# Redesigning a nanobody against a thermonuclease family protein, one step at a time

The target is a bacterial thermonuclease family protein.

Target sequence: MSSTAPSNSENDLYTYKAKITSVYDGDTVTANVDLGFKTWAHGEKIRLYRINTPEVRGVERPQGLISRDWLREKLMDKEVLIRTVRDKKGKYGRYLAEIFLDGVNINEQLVEEGLAEYKEY

Starting nanobody, numbered sequentially along the chain: EVQLQASGGGFVQPGGSLRLSCAASGATFRNAVMGWFRQAPGKEREFVSAIPLGSSGYHYYADSVKGRFTISRDNSKNTVYLQMNSLRAEDTATYYCAWLPVVGRGGEEDYWGQGTQVTVSS

Modelled complex:
């Protein structure tokens, strides 16, 4: 197979529709996640997987606000797809995920725009 | 390498105005912010105002200066200005211009000017 098939049923188990309800900084958002069967997880904190953006406090505040506001303009109140990693919360109570808006991976777009850098976990 | 030349500081009475300038050389205007920080003796350096160098239009201000200070830029001169009005004694500090890449959290890619003194006193 020359490419990964997007409709693979195992991939669908970790991908959810969600609505972004707030953006704390350039790599942390809150979403209402559609779990199917008329069931929603409200107020879920999402950490954008594999990237890091500047802090919104302290000396990095101006850089952090730029990444945050770019992400707010992109995602606030939008319906997105989230693809979680390991479908569990980390020690800070946040799911690690990739966010897709209209087929575009926003984690990757932040890096392409110079608003985030890749980080290893 | 980015080099920053800040100017416009001085002595002024309360209620007065000053305009700071920061000229940059070697800078790119994409993926960075220019701004102003200040430090009074015995205090931590604090954020004052910032303007992104790309096409984004948001101007950022610390709460303590909103409504009194206005940041602007002249891309033809690679220069950022801080218009400071209604100055108060608590605005007395060394003002530093900075050129800060949005990414690069190690701080090694940050560039800082030498600072310019602003003194507000009767």
């Amino acid at each position: 197979m020359s490419s990964t098939a997007p409709s693979n049923s195992e991939n669908d188990l970790y991908t959810y529709k969600a609505k972004i309800t707030s953006v704390y900084d350039g790599d942390t958002v809150t979403a209402n996640v559609d779990l199917g069967f008329k069931t929603w997880a409200h107020g879920e904190k999402i950490r954008l997987y594999r990237i890091n953006t500047p802090e919104v406090r302290g000396v990095e505040r101006p850089q952090g606000l730029i990444s945050r506001d770019w992400l707010r303009e992109k995602l606030m109140d939008k319906e997105v797809l989230i693809r979680t990693v390991r479908d569990k919360k980390g020690k800070y109570g946040r799911y690690l995920a990739e966010i897709f808006l209209d087929g575009v991976n926003i984690n990757e777009q932040l890096v392409e725009e110079g608003l985030a850098e890749y980080k290893e976990y | 390498e980015v080099q920053l030349q800040a100017s416009g500081g001085g002595f002024v009475q309360p209620g007065g105005s000053l305009r700071l300038s920061c000229a940059a050389s070697g800078a790119t205007f994409r993926n960075a912010v220019m701004g102003w920080f200040r430090q009074a003796p015995g205090k931590e350096r604090e954020f004052v105002s910032a303007i992104p160098l790309g096409s984004s239009g948001y101007h950022y201000y610390a709460d303590s200066v909103k409504g009194r200070f206005t940041i602007s830029r002249d891309n033809s001169k690679n220069t950022v200005y801080l218009q400071m009005n209604s100055l108060r004694a608590e605005d007395t500090a060394t003002y530093y211009c900075a050129w800060l890449p949005v990414v690069g959290r190690g701080g090694e890619e940050d560039y800082w000017g030498q600072g310019t003194q602003v003194t507000v006193s009767s």

Every structure and every verdict on binding below was computed, the verdicts coming from a predicted interface score; nothing was measured.

## Step 1: p.Tyr58Lys + p.Val103Asn

This pair of substitutions, in CDR2 and CDR3 of the starting nanobody, was predicted to be deleterious. Tyr58 had packed against the target's Asp69, and Val103 against the target's Ala116. Lysine offers a positive charge near an acidic residue, which sounds attractive, but the variant's modelled placement was too uncertain to show whether the two ever met. The contacts therefore don't explain the result, and either change could be responsible. The starting design remained the running best.

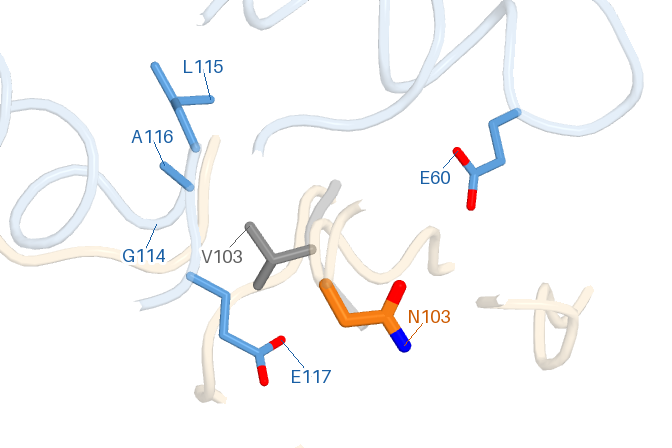
Close-up of p.Val103Asn, with the old side chain in gray, the new one in orange and the target's Glu60, Gly114, Leu115, Ala116 and Glu117 in blue. In every panel, a dashed line is a polar contact in that particular model; the description keeps to bonds found in a majority of the models.

## Step 2: p.Pro52Tyr + p.Val103Asn

Here the CDR3 substitution from step 1 came with a different CDR2 partner, and computed binding went up. Pro52 had only packed against the target's Ile66. Tyr52 packed against both Ile66 and Leu115, and its side chain hydrogen-bonded to Glu113, at the backbone and at the side chain. A likely reason is that tyrosine combines an aromatic ring with a polar hydroxyl, while proline has no polar group in its side chain.

Asn103 made only marginal contact with the target's Glu117. The nanobody also shifted: Asn31 in CDR1 gained a side-chain hydrogen bond to the backbone of Glu112 and packed against Glu113, while framework Phe37 lost its contact with Pro62. The gain belongs to the pair, and both substitutions were carried forward in the new running best.

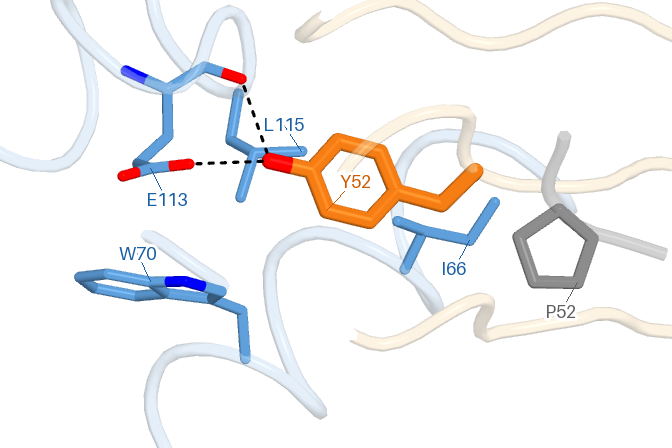
Close-up of p.Pro52Tyr with the target's Ile66, Trp70, Glu113 and Leu115.

## Step 3: p.Val102Trp + p.Arg105Tyr

Two CDR3 substitutions were predicted to destabilize the complex by a large margin. In the running best, Val102 packed against the target's Pro54, Leu115, Ala116 and Glu117, while Arg105 formed a salt bridge with Glu60. Tyrosine cannot replace that positive charge, which may be part of the cost. Tryptophan is also far larger than valine, and the two effects cannot be separated. No dependable placement was found for the variant, and the running best stood.

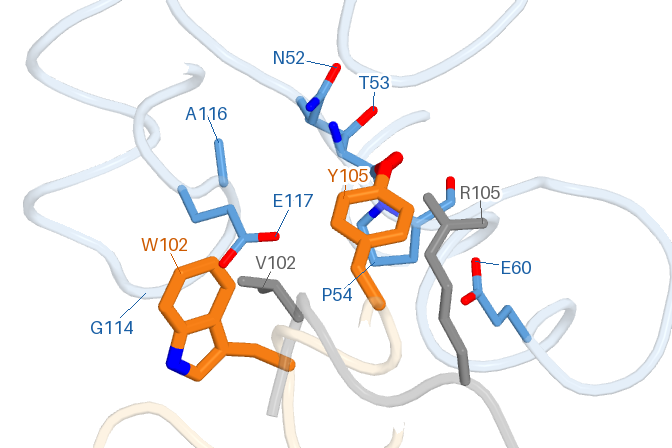
Close-up of p.Val102Trp and p.Arg105Tyr with the target's Asn52, Thr53, Pro54, Glu60, Gly114, Ala116 and Glu117.

## Step 4: p.Asn31Thr + p.Leu100Arg

This combination of a CDR1 and a CDR3 change was far inferior by the score. Asn31 had been hydrogen-bonding to the backbone of the target's Glu112 and packing against Glu113; Leu100 had packed against Gln63. Threonine lacks asparagine's amide, so the first set of contacts was probably hard to reproduce. Arginine, meanwhile, put a long charged chain where a compact nonpolar one had been. The model gave no reliable view of the new contacts, and the running best was kept.

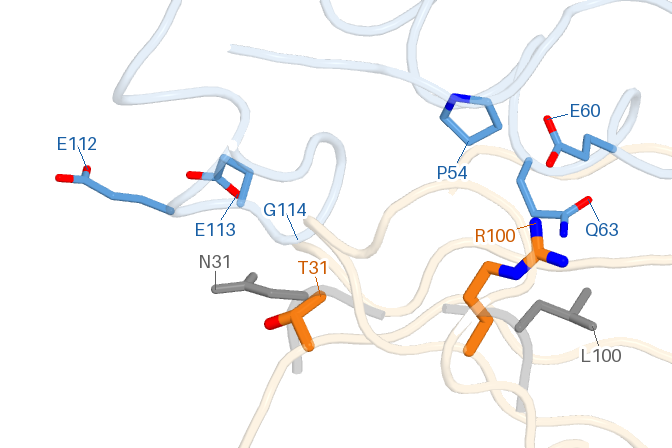
Close-up of p.Asn31Thr and p.Leu100Arg, the variant laid onto the earlier design's pose, with the target's Pro54, Glu60, Gln63, Glu112, Glu113 and Gly114.

## Step 5: p.Leu100Gln + p.Asn103Arg

With both changes in CDR3, the variant was predicted to bind much worse. Leu100 again gave up its packing against the target's Gln63, this time to a polar side chain of similar length. Asn103 had only grazed Glu117, so little was at stake there, and arginine might have been expected to welcome an acidic neighbor. Evidently that possible attraction did not rescue the pair. The variant could not be placed with confidence, so the cause stays open, and the running best was unchanged.

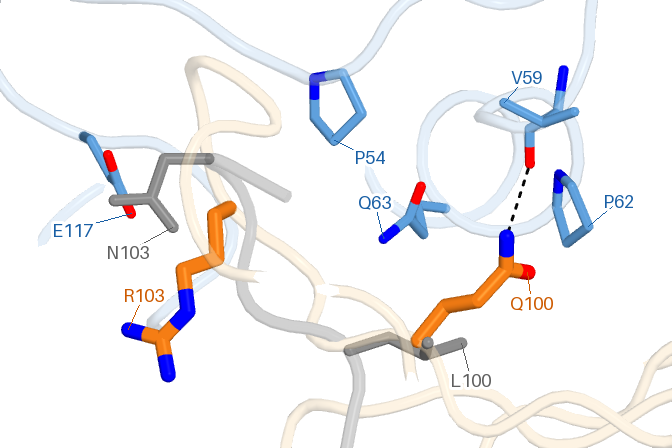
Close-up of p.Leu100Gln and p.Asn103Arg with the target's Pro54, Val59, Pro62, Gln63 and Glu117.

## Step 6: p.Arg30Asn + p.Leu100Phe

Computed binding went down sharply with this pair. Arg30, in CDR1, had no steady contact with the target, whereas Leu100 packed against Gln63. That makes the CDR3 change the more natural suspect, though it was not tested alone. Phenylalanine is nonpolar, like leucine, so if it was at fault, its bulkier, flat ring may have fitted poorly. The new placement was unreliable, and the running best did not change.

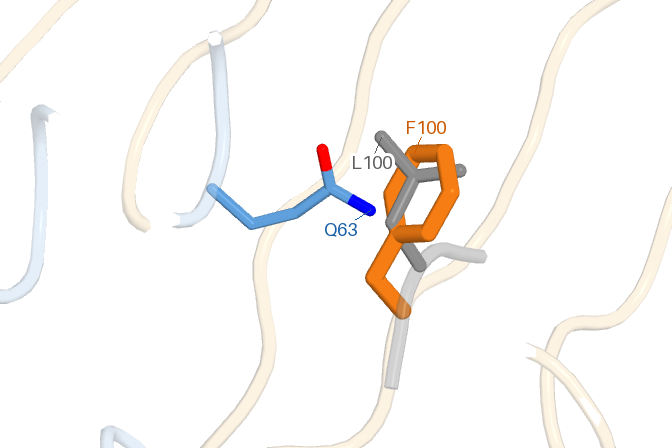
Close-up of p.Leu100Phe, the variant laid onto the earlier design's pose, with the target's Gln63.

## Step 7: p.Tyr52Trp + p.Gly106His

This pair was inferior by the score, though not drastically so. Trp52 kept the packing against the target's Ile66 and Leu115 but lost both hydrogen bonds to Glu113, plausibly because tryptophan lacks tyrosine's hydroxyl. Position 106, in CDR3, had no steady target contact before or after.

The pose also shifted. Asn31 lost its contacts with Glu112 and Glu113, while Val33 and Val102 gained packing against Gln63. Those gains did not make up the difference, and the running best kept Tyr52 and Gly106.

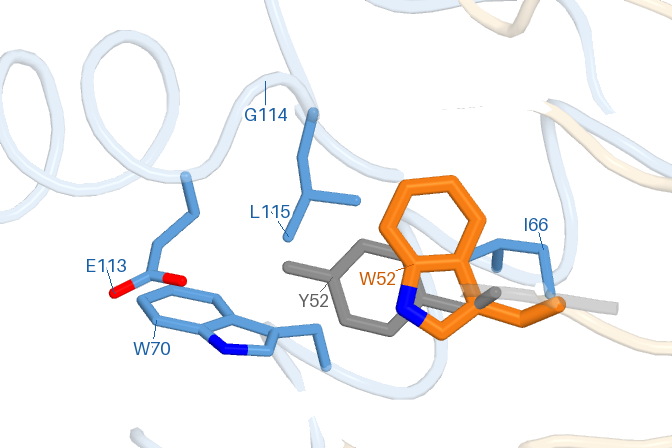
Close-up of p.Tyr52Trp with the target's Ile66, Trp70, Glu113, Gly114 and Leu115.

## Step 8: p.Asn31His + p.Leu100Thr

The pair was predicted to be strongly deleterious. Histidine, like the threonine tried in step 4, lacks the amide of Asn31, which had reached the backbone of the target's Glu112. At position 100, threonine is smaller and more polar than the leucine that packed against Gln63. Either loss could matter, but without a dependable pose neither can be confirmed. The running best carried on unaltered.

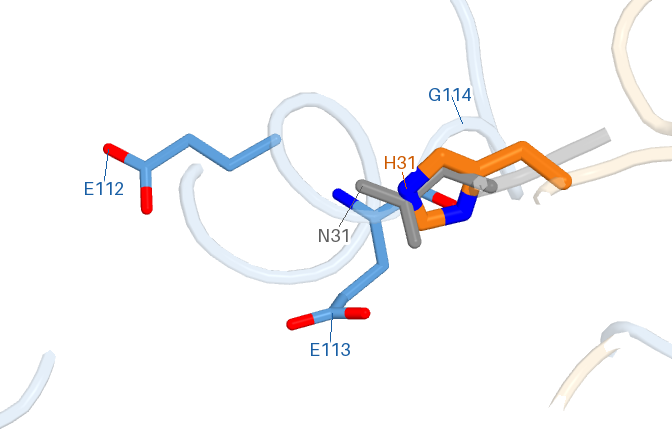
Close-up of p.Asn31His with the target's Glu112, Glu113 and Gly114.

## Step 9: p.Tyr52Asn + p.Leu100Phe

Together these substitutions were predicted to destabilize the complex severely. Tyr52 had both packed against the target's Ile66 and Leu115 and hydrogen-bonded to Glu113. Asparagine is polar but has no aromatic ring, so it probably could not cover the same nonpolar surface. Phe100 was present too, as in step 6, so the blame is shared. The variant's own contacts could not be read reliably, and the running best held.

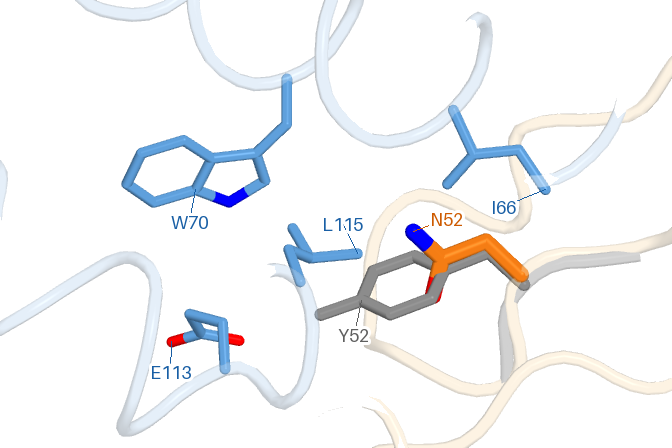
Close-up of p.Tyr52Asn, the variant laid onto the earlier design's pose, with the target's Ile66, Trp70, Glu113 and Leu115.

## Step 10: p.Gly54Arg + p.Tyr58Lys

These two CDR2 substitutions were predicted to be beneficial together. Gly54 had no steady target contact; the side chain of Arg54 hydrogen-bonded to the backbone of the target's Glu113. Tyr58 had packed against Ile66, Asp69 and Trp70 and hydrogen-bonded to Glu73; Lys58 exchanged all this for a salt bridge with Glu73. The added positive charge probably suits this acidic patch.

The pose shifted again. Asn31 now hydrogen-bonded to the backbone of Gly114 instead of Glu112, Val33 gained packing against Pro62 and Gln63, and Tyr52 lost its hydrogen bond to the backbone of Glu113. Lysine at position 58 had fared badly in step 1, but with another partner and in another background. Both substitutions entered the new running best.

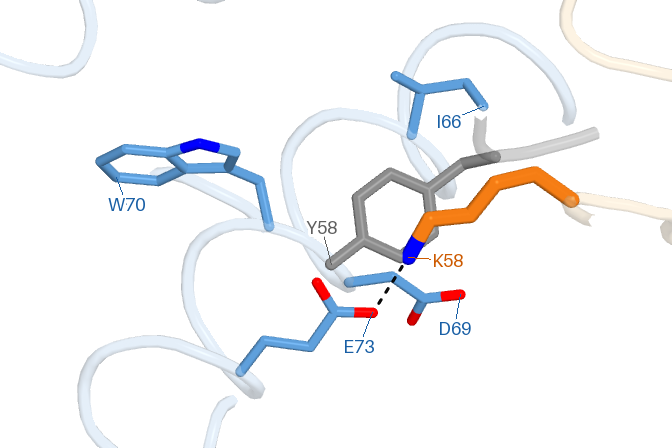
Close-up of p.Tyr58Lys with the target's Ile66, Asp69, Trp70 and Glu73.

## Step 11: p.Ala50Gly + p.Arg105Tyr

The result was a large predicted loss of binding. Ala50, in CDR2, had packed against the target's Pro62; glycine, with no side chain, made no steady contact. In CDR3, Arg105 had hydrogen-bonded through its own backbone to Glu117, and Tyr105 only skimmed that residue. Losing the small methyl group of Ala50 may have contributed, but the pair doesn't show how much. The running best was retained.

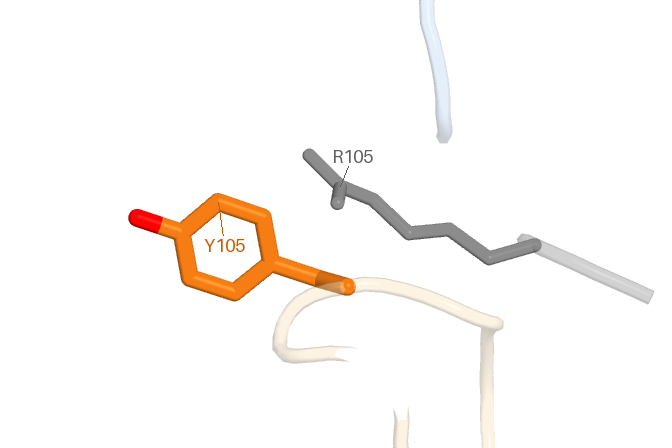
Close-up of p.Arg105Tyr, the old binder laid onto the new pose, with no target residue close enough to be drawn.

## Step 12: p.Leu100Thr + p.Arg105Ala

This CDR3 pair was predicted to bind far worse. The model placed the nanobody differently on the target: Thr100 packed against the target's Phe37 instead of Gln63, and Ala105 made no steady contact where Arg105 had held Glu117 through its backbone. With the whole pose changed, the loss cannot be pinned on one side chain. Neither substitution was kept.

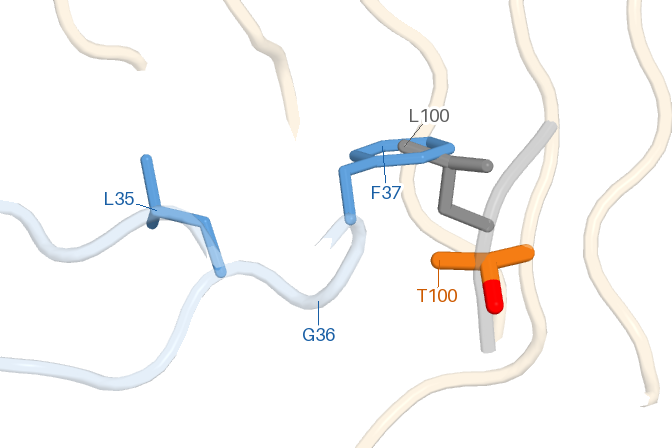
Close-up of p.Leu100Thr, the old binder laid onto the new pose, with the target's Leu35, Gly36 and Phe37.

## Step 13: p.Val33Tyr + p.Val102Leu

Computed binding fell heavily. Val33, in CDR1, had packed against the target's Pro62, Gln63 and Ile66, and Val102, in CDR3, against Ile66 and Leu115. Both replacements are larger than valine, so crowding is a reasonable suspicion. It remains only that, because the variant had no trustworthy placement. Both valines stayed in the running best.

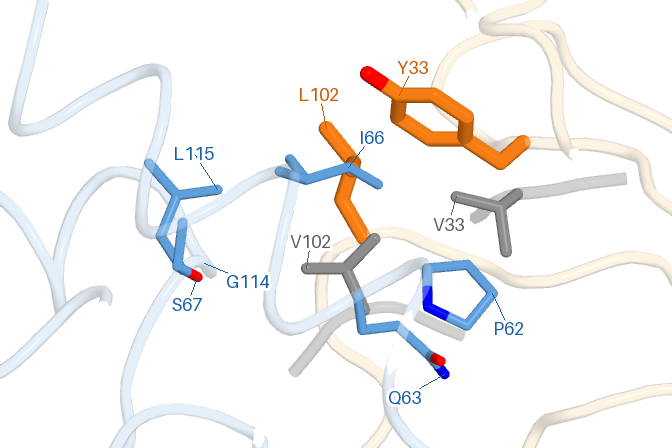
Close-up of p.Val33Tyr and p.Val102Leu with the target's Pro62, Gln63, Ile66, Ser67, Gly114 and Leu115.

## Step 14: p.Leu100Phe + p.Asn103Ser

This variant was greatly inferior by the score. Asn103 had touched the target's Gly114 and Glu117 only lightly, so its replacement by the smaller serine had little contact to lose. Leu100 had packed against Gln63, and phenylalanine there had already appeared in two poorly predicted pairs. The pattern points toward position 100 without proving it, since the new pose was unclear. The running best was untouched.

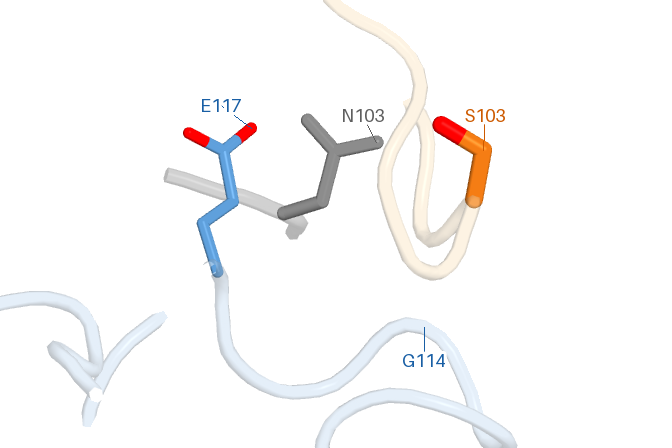
Close-up of p.Asn103Ser, the variant laid onto the earlier design's pose, with the target's Gly114 and Glu117.

## Step 15: p.Arg54Asn + p.Leu100Ile

The pair was predicted to be markedly deleterious. Arg54 had hydrogen-bonded to the backbone of the target's Glu113; asparagine is shorter and uncharged, and may not reach. Isoleucine is as nonpolar as leucine but branches differently, so if it contributed, shape would be the likelier issue. No reliable pose was available to decide between them, and the running best stood.

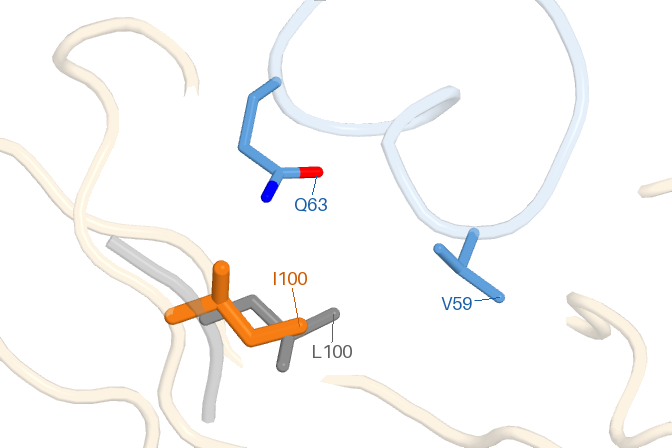
Close-up of p.Leu100Ile with the target's Val59 and Gln63.

## The best design

The overall best was the design reached in step 10, carrying p.Pro52Tyr, p.Gly54Arg, p.Tyr58Lys and p.Val103Asn. It was predicted to bind far better than the starting nanobody, with a confidently modelled interface.

Final nanobody: EVQLQASGGGFVQPGGSLRLSCAASGATFRNAVMGWFRQAPGKEREFVSAIYLRSSGKHYYADSVKGRFTISRDNSKNTVYLQMNSLRAEDTATYYCAWLPVNGRGGEEDYWGQGTQVTVSS

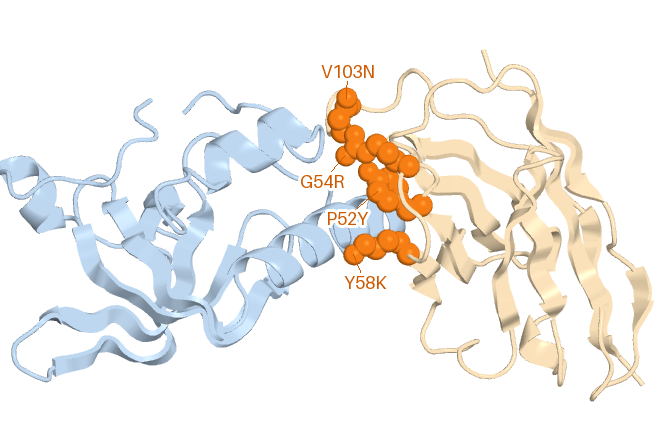
The whole final complex, with the target in pale blue, the binder in pale orange and the side chains that differ from the start as orange spheres.

## What this target wants from a binder

The predictions favor a nonpolar core flanked by polar and charged contacts. At the core, the binder's Val33, Phe37, Phe47 and Ala50 gather around the target's Pro62, with Val102 on Ile66 and Leu115. Small side chains look best at 33, 50 and 102: larger ones at 33 and 102, and glycine at 50, appeared only in pairs that scored far worse.

Leu100, against Gln63, deserves the most caution. Arginine, glutamine, threonine, phenylalanine and isoleucine all featured in much poorer pairs, so neither polarity nor size alone accounts for the pattern. None was tested alone, but keeping leucine is the safer choice.

In CDR2, position 52 favors tyrosine, which joins aromatic packing to hydrogen-bonding ability; tryptophan and asparagine both came with losses. Positive side chains at 54 and 58 suit the stretch around Glu113 and Glu73, though their benefit was seen only together, and Lys58 did not help in its first setting. Asn31 is best left alone, as its side chain can hydrogen-bond to the target's backbone. Arg105 also merits keeping, although its backbone makes the final contact with Glu117.

Position 103 touches the target little. Asparagine is acceptable there, but its own contribution was never isolated.